# Swaps in a minibinder against dihydrofolate reductase

The target is dihydrofolate reductase from Candidatus Baumannia cicadellinicola.

Target sequence: MIISLIAAMTVDRIIGIKNTMPWHLYDDLIWFKKHTNNKPVIMGRKTFDAIKKPLSGRLNIVLSRNFIPSRDQDIIWVDNPIKALIAAGNVTEVMVIGGAQIYNIFILQAHRLYLTHIDINIKGDTWFPHYHTNQWRVTFRKYHNDQEKNLPRYYFEILERMTNS

Starting binder sequence: DEYAGLTPEEIIEKMKNELALLQRLLRTIQQRRGQLDNPDTRENVEQQRPVFRKEMKKLIKALNDFQNESPEVQEIKRKAKEVQKAFDKE

Predicted structure:
Amino acid sequence: MIISLIAAMTVDRIIGIKNTMPWHLYDDLIWFKKHTNNKPVIMGRKTFDAIKKPLSGRLNIVLSRNFIPSRDQDIIWVDNPIKALIAAGNVTEVMVIGGAQIYNIFILQAHRLYLTHIDINIKGDTWFPHYHTNQWRVTFRKYHNDQEKNLPRYYFEILERMTNS
Amino acid sequence: DEYAGLTPEEIIEKMKNELALLQRLLRTIQQRRGQLDNPDTRENVEQQRPVFRKEMKKLIKALNDFQNESPEVQEIKRKAKEVQKAFDKE
Repeated sequence: MIISLIAAMTVDRIIGIKNTMPWHLYDDLIWFKKHTNNKPVIMGRKTFDAIKKPLSGRLNIVLSRNFIPSRDQDIIWVDNPIKALIAAGNVTEVMVIGGAQIYNIFILQAHRLYLTHIDINIKGDTWFPHYHTNQWRVTFRKYHNDQEKNLPRYYFEILERMTNS
Repeated sequence: DEYAGLTPEEIIEKMKNELALLQRLLRTIQQRRGQLDNPDTRENVEQQRPVFRKEMKKLIKALNDFQNESPEVQEIKRKAKEVQKAFDKE
């Protein structure tokens, strides 16, 4: 099973301010749906609360210390990372969608990163974990330079963890 | 103590959550039945069986301790027995 992280971040790896995303890019929503559709998703309590409702067509695995009641059969609560991976089941790839604490838990085990790099400088209070670029090979990169004057430049990339030889 | 501080409704929802996790684990074991000649698959299944036994024991104990006779709790008990029976065949 491939463990993947998917995140959108600024130049300084900011992923949020007070549990919100300070940017709204339509193409990032398309990218996110494309790579999470038909895959289990793992998220923390704060991310679960921020999405307002479960991601449709996907098993939503909520990792938190305290139980989160839900009537939705597409939501499973777990209290540790091992159970999160068990709940994902017999799948090719599981997607870790945040927030920062959940990224930190899974980054050392992760095989693949789906990253959106947004060319803005802002102050924030949550970060995507540091990763050593010599441990990751870029397998996909696509630059978007929309000429709309109110949208930042951004690019997508997929990184795969390099095996030692 | 995993149920401490929960309302009766929240206890039932937590039991449903644990049953759903056990059902998914059983399904994974069943789906891998034809792949046990692969050493990595065999190791994963053998590691998952003790997890199933431990979590099922916890759920059964919680159901017995709860002493709630509502139709919803009886349905959870019935499904847990079916899942255990299916696991015993694996």

All structures here are computed, and every effect on binding is a prediction that no experiment has checked.

## Step 1: E to L at position 9, E to Q at position 55

With L9 and Q55 in the binder, predicted binding is far weaker than for the starting design, which remains the incumbent. Binder E9 has no steady target contact, whereas E55 forms a salt bridge with target K83. Losing that charge pair is a plausible cause, but the swaps come together and the variant cannot be placed reliably on the target.

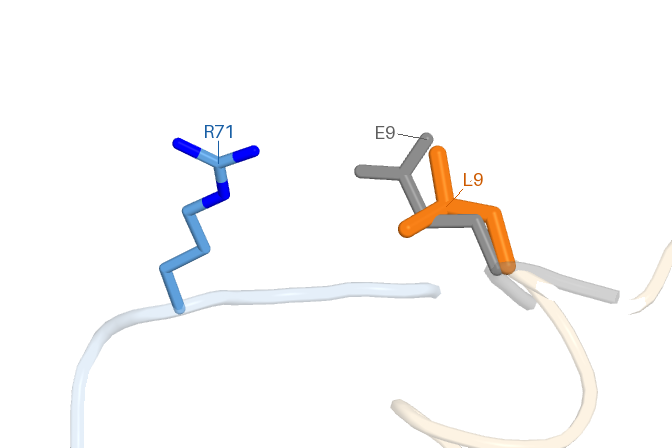
E to L at position 9, overlaid on the earlier pose, with the old side chain gray, the new one orange and target R71 blue. Here and below, any dashes link polar atoms that lie close in one sampled model; some don't hold up in repeat predictions, and the text doesn't count them.

## Step 2: E to Q at position 9, E to D at position 13, R to K at position 24

The variant carrying Q9, D13 and K24 underperforms badly in silico. In the incumbent, E13 rests on target F67, while R24 lies against target L59 and I76 and hydrogen-bonds to the backbone of A87 and A88. Lysine keeps the charge but lacks arginine's broad, flat array of donors. That may matter, although no dependable pose emerges to show it.

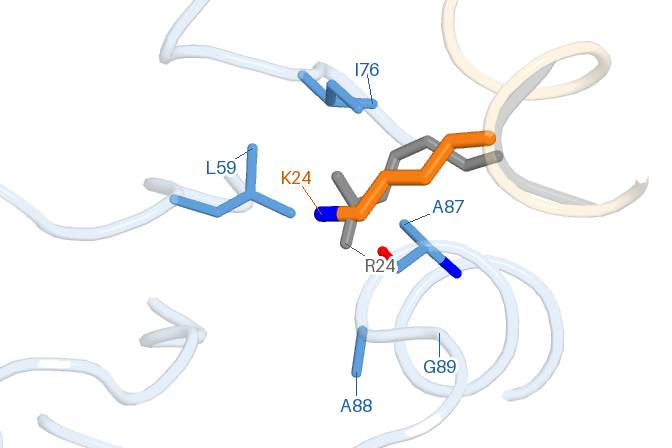
R to K at position 24, overlaid on the earlier pose beside target L59, I76, A87 and A88.

## Step 3: K to Q at position 14

With Q14 alone, the design is expected to be a much weaker binder. Binder K14 lies against target F67 and W77; the glutamine finds no lasting partner, and the binder docks differently. Lysine's long carbon chain, and perhaps its charge, seem to suit these aromatic rings better than a shorter amide.

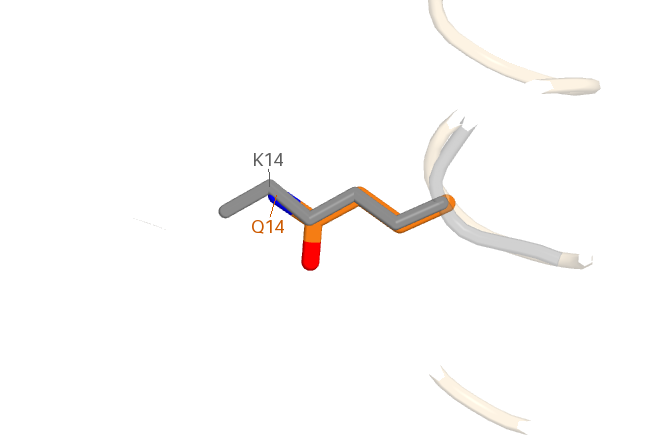
K to Q at position 14, with the old binder superposed on the new pose.

## Step 4: E to W at position 13, K to I at position 14, Q to H at position 31

Predicted binding is weaker with W13, I14 and H31. Binder W13 extends beyond target F67 to I68, P69 and W77 and hydrogen-bonds to the S70 backbone, while binder H31 preserves the hydrogen bond to target N90. Binder I14, however, loses both of lysine's aromatic contacts, which may outweigh the gains.

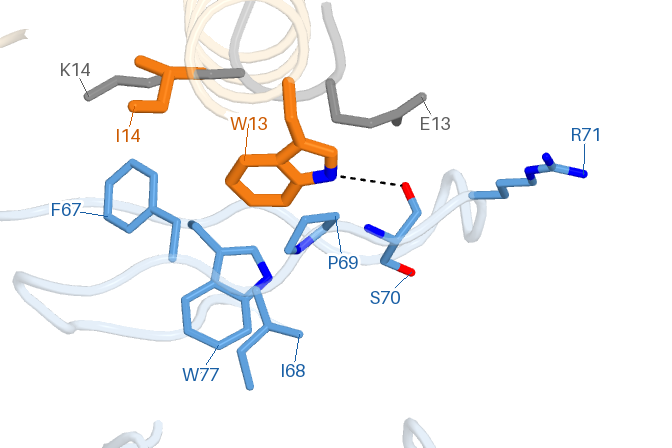
E to W at position 13 and K to I at position 14, near target F67, P69, S70 and W77.

## Step 5: E to K at position 9, E to D at position 13, K to R at position 58

Together, K9, D13 and R58 make predicted binding much weaker. Binder K58 sits near the like charge of target K83, but in the shifted pose none of the new residues holds a contact. Target F67 loses binder positions 13, 14 and 17, and binder K14 also leaves target W77. Release of this aromatic patch probably contributes, whichever swap triggers it.

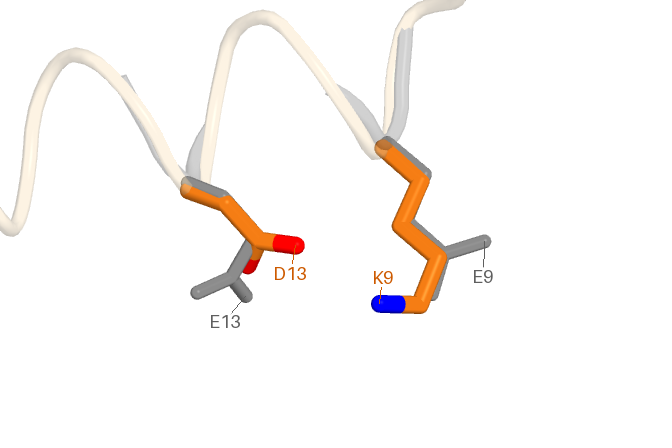
E to D at position 13 and E to K at position 9, with the old binder superposed on the new pose.

## Step 6: D to S at position 1, E to D at position 10

The design with S1 and D10 outperforms the start in silico and becomes the incumbent. Binder position 1 has no steady contact before or after, and D10 rests on target P69 as E10 does. These contacts do not explain the gain.

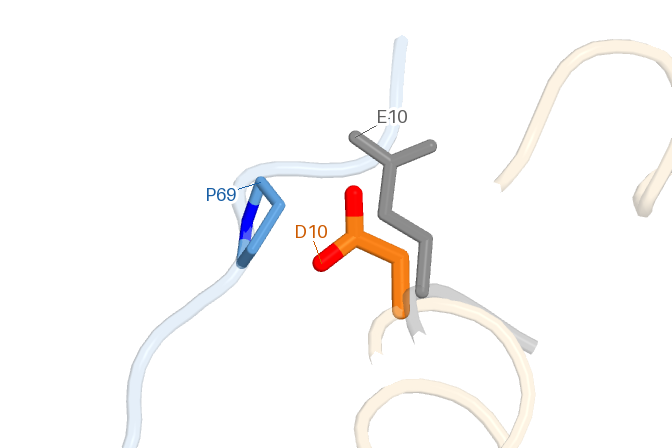
E to D at position 10, beside target P69.

## Step 7: D to Q at position 10, N to Q at position 17, E to I at position 55

Against the new incumbent, Q10, Q17 and I55 give far weaker predicted binding. Binder N17 nestles against target F67 and W77 and hydrogen-bonds to the W77 backbone; the longer glutamine only grazes them. Binder I55 cannot form the salt bridge to target K83, and position 10 moves from target P69 to F67. New salt bridges elsewhere apparently fail to compensate.

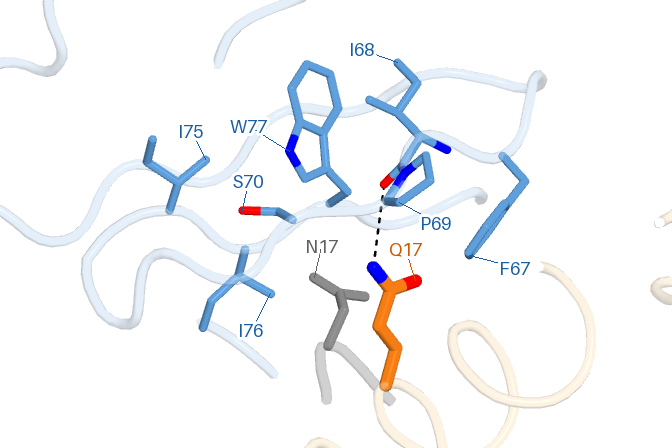
N to Q at position 17, among target F67, I68, S70 and W77.

## Step 8: E to A at position 13

Predicted binding is essentially unchanged with A13, so the incumbent stays. Alanine still touches target F67, though binder L21 loses contact with target K83. The glutamate's carboxylate therefore looks dispensable.

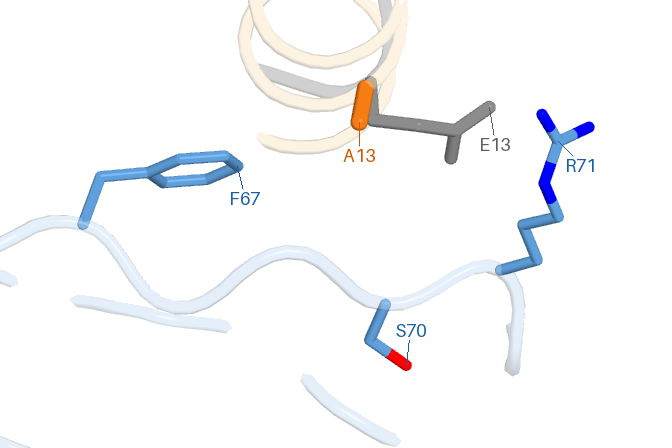
E to A at position 13, near target F67, S70 and R71.

## Step 9: E to Y at position 13, E to D at position 55

A much weaker binder is expected from Y13 with D55. The tyrosine keeps target F67, adds S70 and R71, and hydrogen-bonds to the S70 backbone, but binder N17 comes off F67. Meanwhile, binder D55 scarcely reaches target K83. The bulky ring may disturb its neighbor's fit, though this pair cannot separate that from the lost salt bridge.

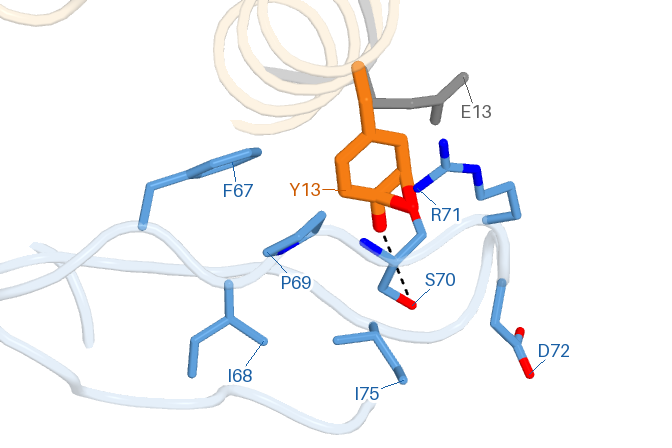
E to Y at position 13, near target F67, S70 and R71.

## Step 10: N to H at position 17

The single swap to H17 underperforms by a wide margin in silico. Histidine retains target F67 and the hydrogen bond to the W77 backbone, but no longer packs against W77. Binder D10 also leaves target P69, and binder R24 leaves target L59 and I76. Asparagine's compact shape seems to seat the helix in a way the hydrogen bond alone cannot.

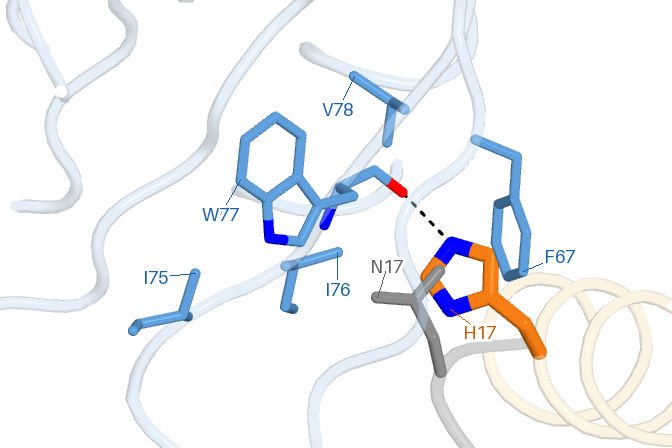
N to H at position 17, beside target F67, I76 and W77.

## Step 11: R to M at position 24, R to L at position 32

With M24 and L32, predicted binding is far weaker, and no convincing pose is found. Binder R32 only brushes target G89 and N90, so R24 has more to lose. Methionine could mimic its nonpolar stem, but cannot donate hydrogen bonds to the backbone of target A87 and A88.

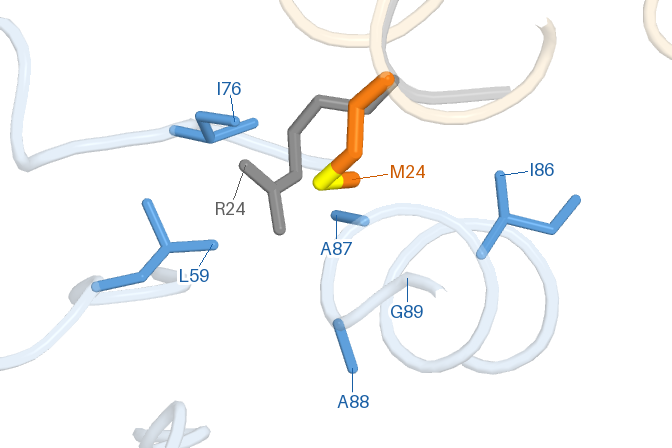
R to M at position 24, overlaid on the earlier pose near target L59, I76, A87 and A88.

## Step 12: D to E at position 10, R to M at position 24

Pairing E10 with M24 also underperforms severely in silico, leaving the binder's placement uncertain. Binder E10 merely restores the starting residue, which contacts target P69 in a workable pose. Suspicion thus falls on losing binder R24, whose guanidinium suits the backbone carbonyls at the end of a target helix.

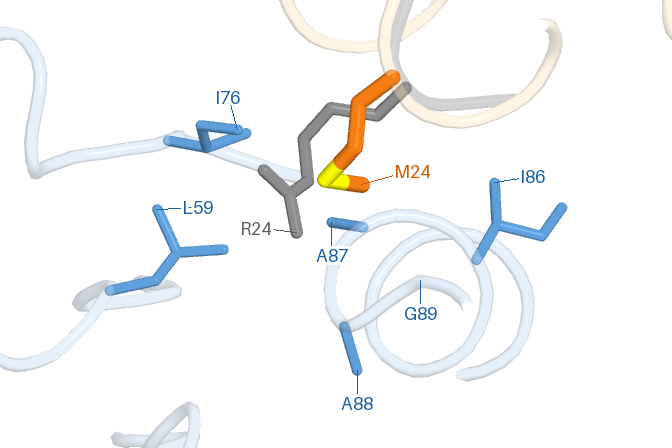
R to M at position 24, superposed on the earlier pose beside target L59, I76, A87 and A88.

## Step 13: E to D at position 13, L to R at position 21, L to H at position 25

The variant with D13, R21 and H25 is expected to be a far weaker binder, and has no trustworthy pose. In the incumbent, L21 covers target K83 and A87, and L25 meets target I86. Polar replacements probably suit this patch poorly, especially an arginine beside K83, though shortening binder E13 next to target F67 may also contribute.

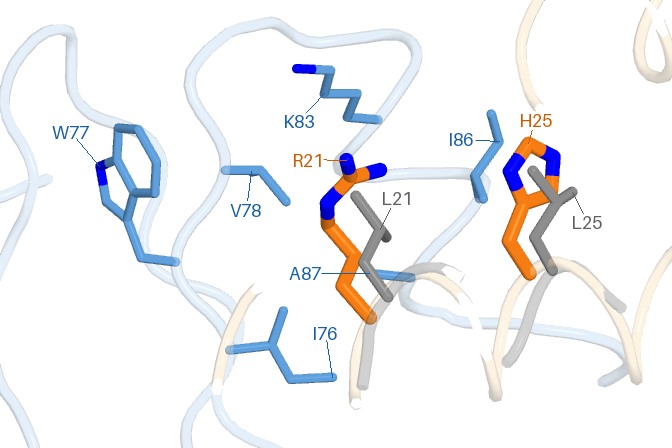
L to R at position 21 and L to H at position 25, overlaid on the earlier pose near target K83, I86 and A87.

## Step 14: E to L at position 13

Predicted binding is stronger with L13, and this design takes over as the incumbent. Leucine keeps target F67 and adds P69 and R71. Binder E9 gains a salt bridge to target R71, while target I76 trades binder R24 for L21. A medium-sized hydrophobe plausibly covers more surface than alanine without the bulk of an aromatic ring.

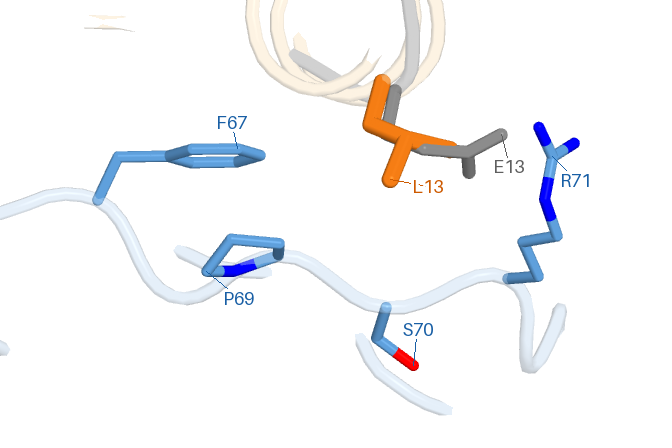
E to L at position 13, beside target F67, P69, S70 and R71.

## Step 15: Q to E at position 31

The E31 variant performs about level with the incumbent in silico and is not kept. Both amide and carboxylate hydrogen-bond to target N90, which suggests that this contact tolerates the added charge.

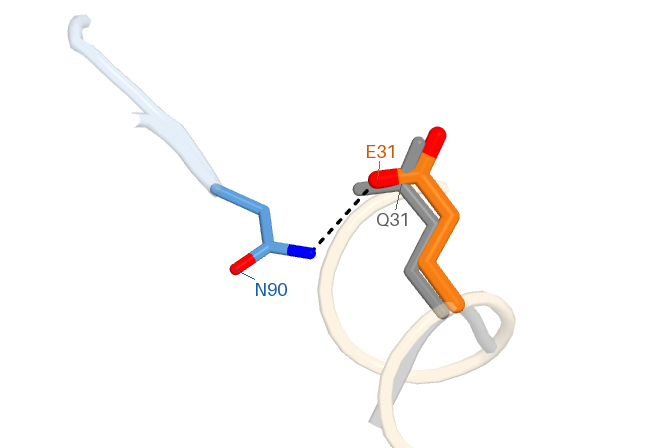
Q to E at position 31, beside target N90.

## Step 16: L to F at position 21, L to A at position 25, Q to I at position 48

With F21, A25 and I48, the design is expected to be a stronger binder and becomes the incumbent. Binder F21 holds target I76, K83 and A87 and extends to V78 and I86. Binder A25 largely withdraws from target I86, while I48, on the binder's second helix, newly reaches it. Binder R32 also gains a hydrogen bond to target N90, although K14 loses target W77. The alanine may make room for the larger ring, but no swap can be credited alone.

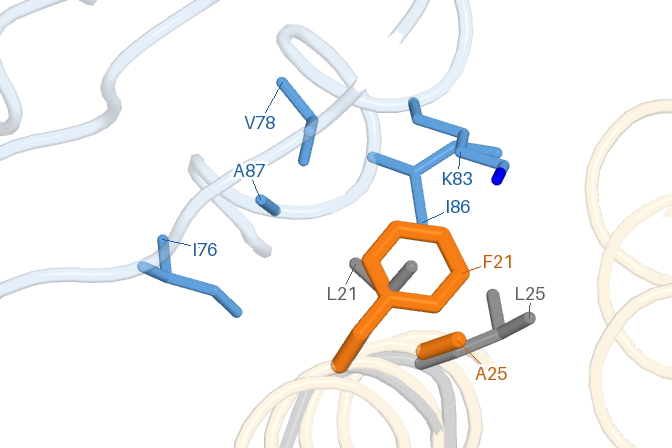
L to F at position 21 and L to A at position 25, facing target I76, V78, K83, I86 and A87.

## Step 17: E to D at position 55

Shortening this acid to D55 leaves predicted binding about the same, and the incumbent keeps E55. Aspartate gives up packing against target K83 but retains the salt bridge, and binder E18 adds another. Charge seems to matter more than length here, which points toward the tyrosine in step 9, although the surrounding sequence differs.

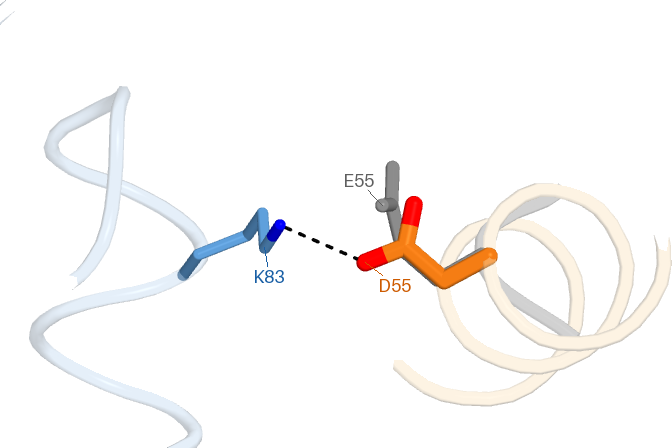
E to D at position 55, beside target K83.

## The resulting design

The best design is the incumbent from step 16, which combines S1, D10, L13, F21, A25 and I48. Its predicted binding is far stronger than that of the start, and its interface is modeled with confidence.

Final sequence: SEYAGLTPEDIILKMKNELAFLQRALRTIQQRRGQLDNPDTRENVEQIRPVFRKEMKKLIKALNDFQNESPEVQEIKRKAKEVQKAFDKE

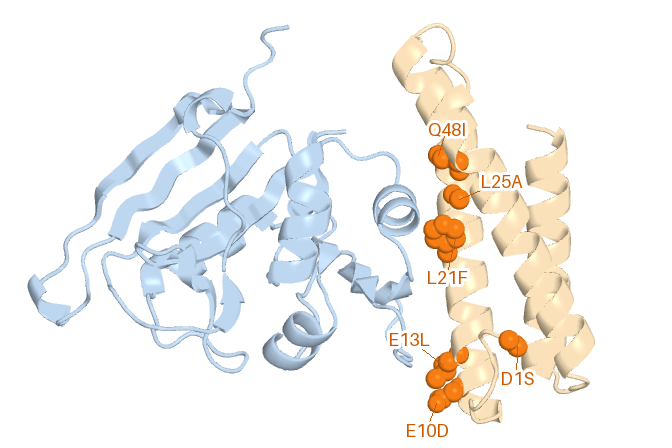
The final complex, with the target pale blue, the binder pale orange and side chains that differ from the start as orange spheres.

## What this target wants

The predictions favor a binder helix that spans two patches. Around target F67 and W77, they prefer a medium hydrophobe at binder position 13, lysine at 14 and a compact asparagine at 17 that bonds to the backbone. Around target I76, V78, I86 and A87, they favor nonpolar cover, best supplied here by binder F21, A25 and I48 together.

Binder R24 appears to anchor the helix to the backbone of target A87 and A88, and an acid at binder position 55 complements target K83. Either glutamine or glutamate serves at binder position 31, opposite target N90.

The models argue against replacing binder K14, N17 or R24, even conservatively. On evidence from combined swaps only, they also disfavor aspartate or large aromatics at 13, polar residues at 21 and 25, and loss of the charge at 55. Extra local contacts do not seem to pay when the established ones come loose.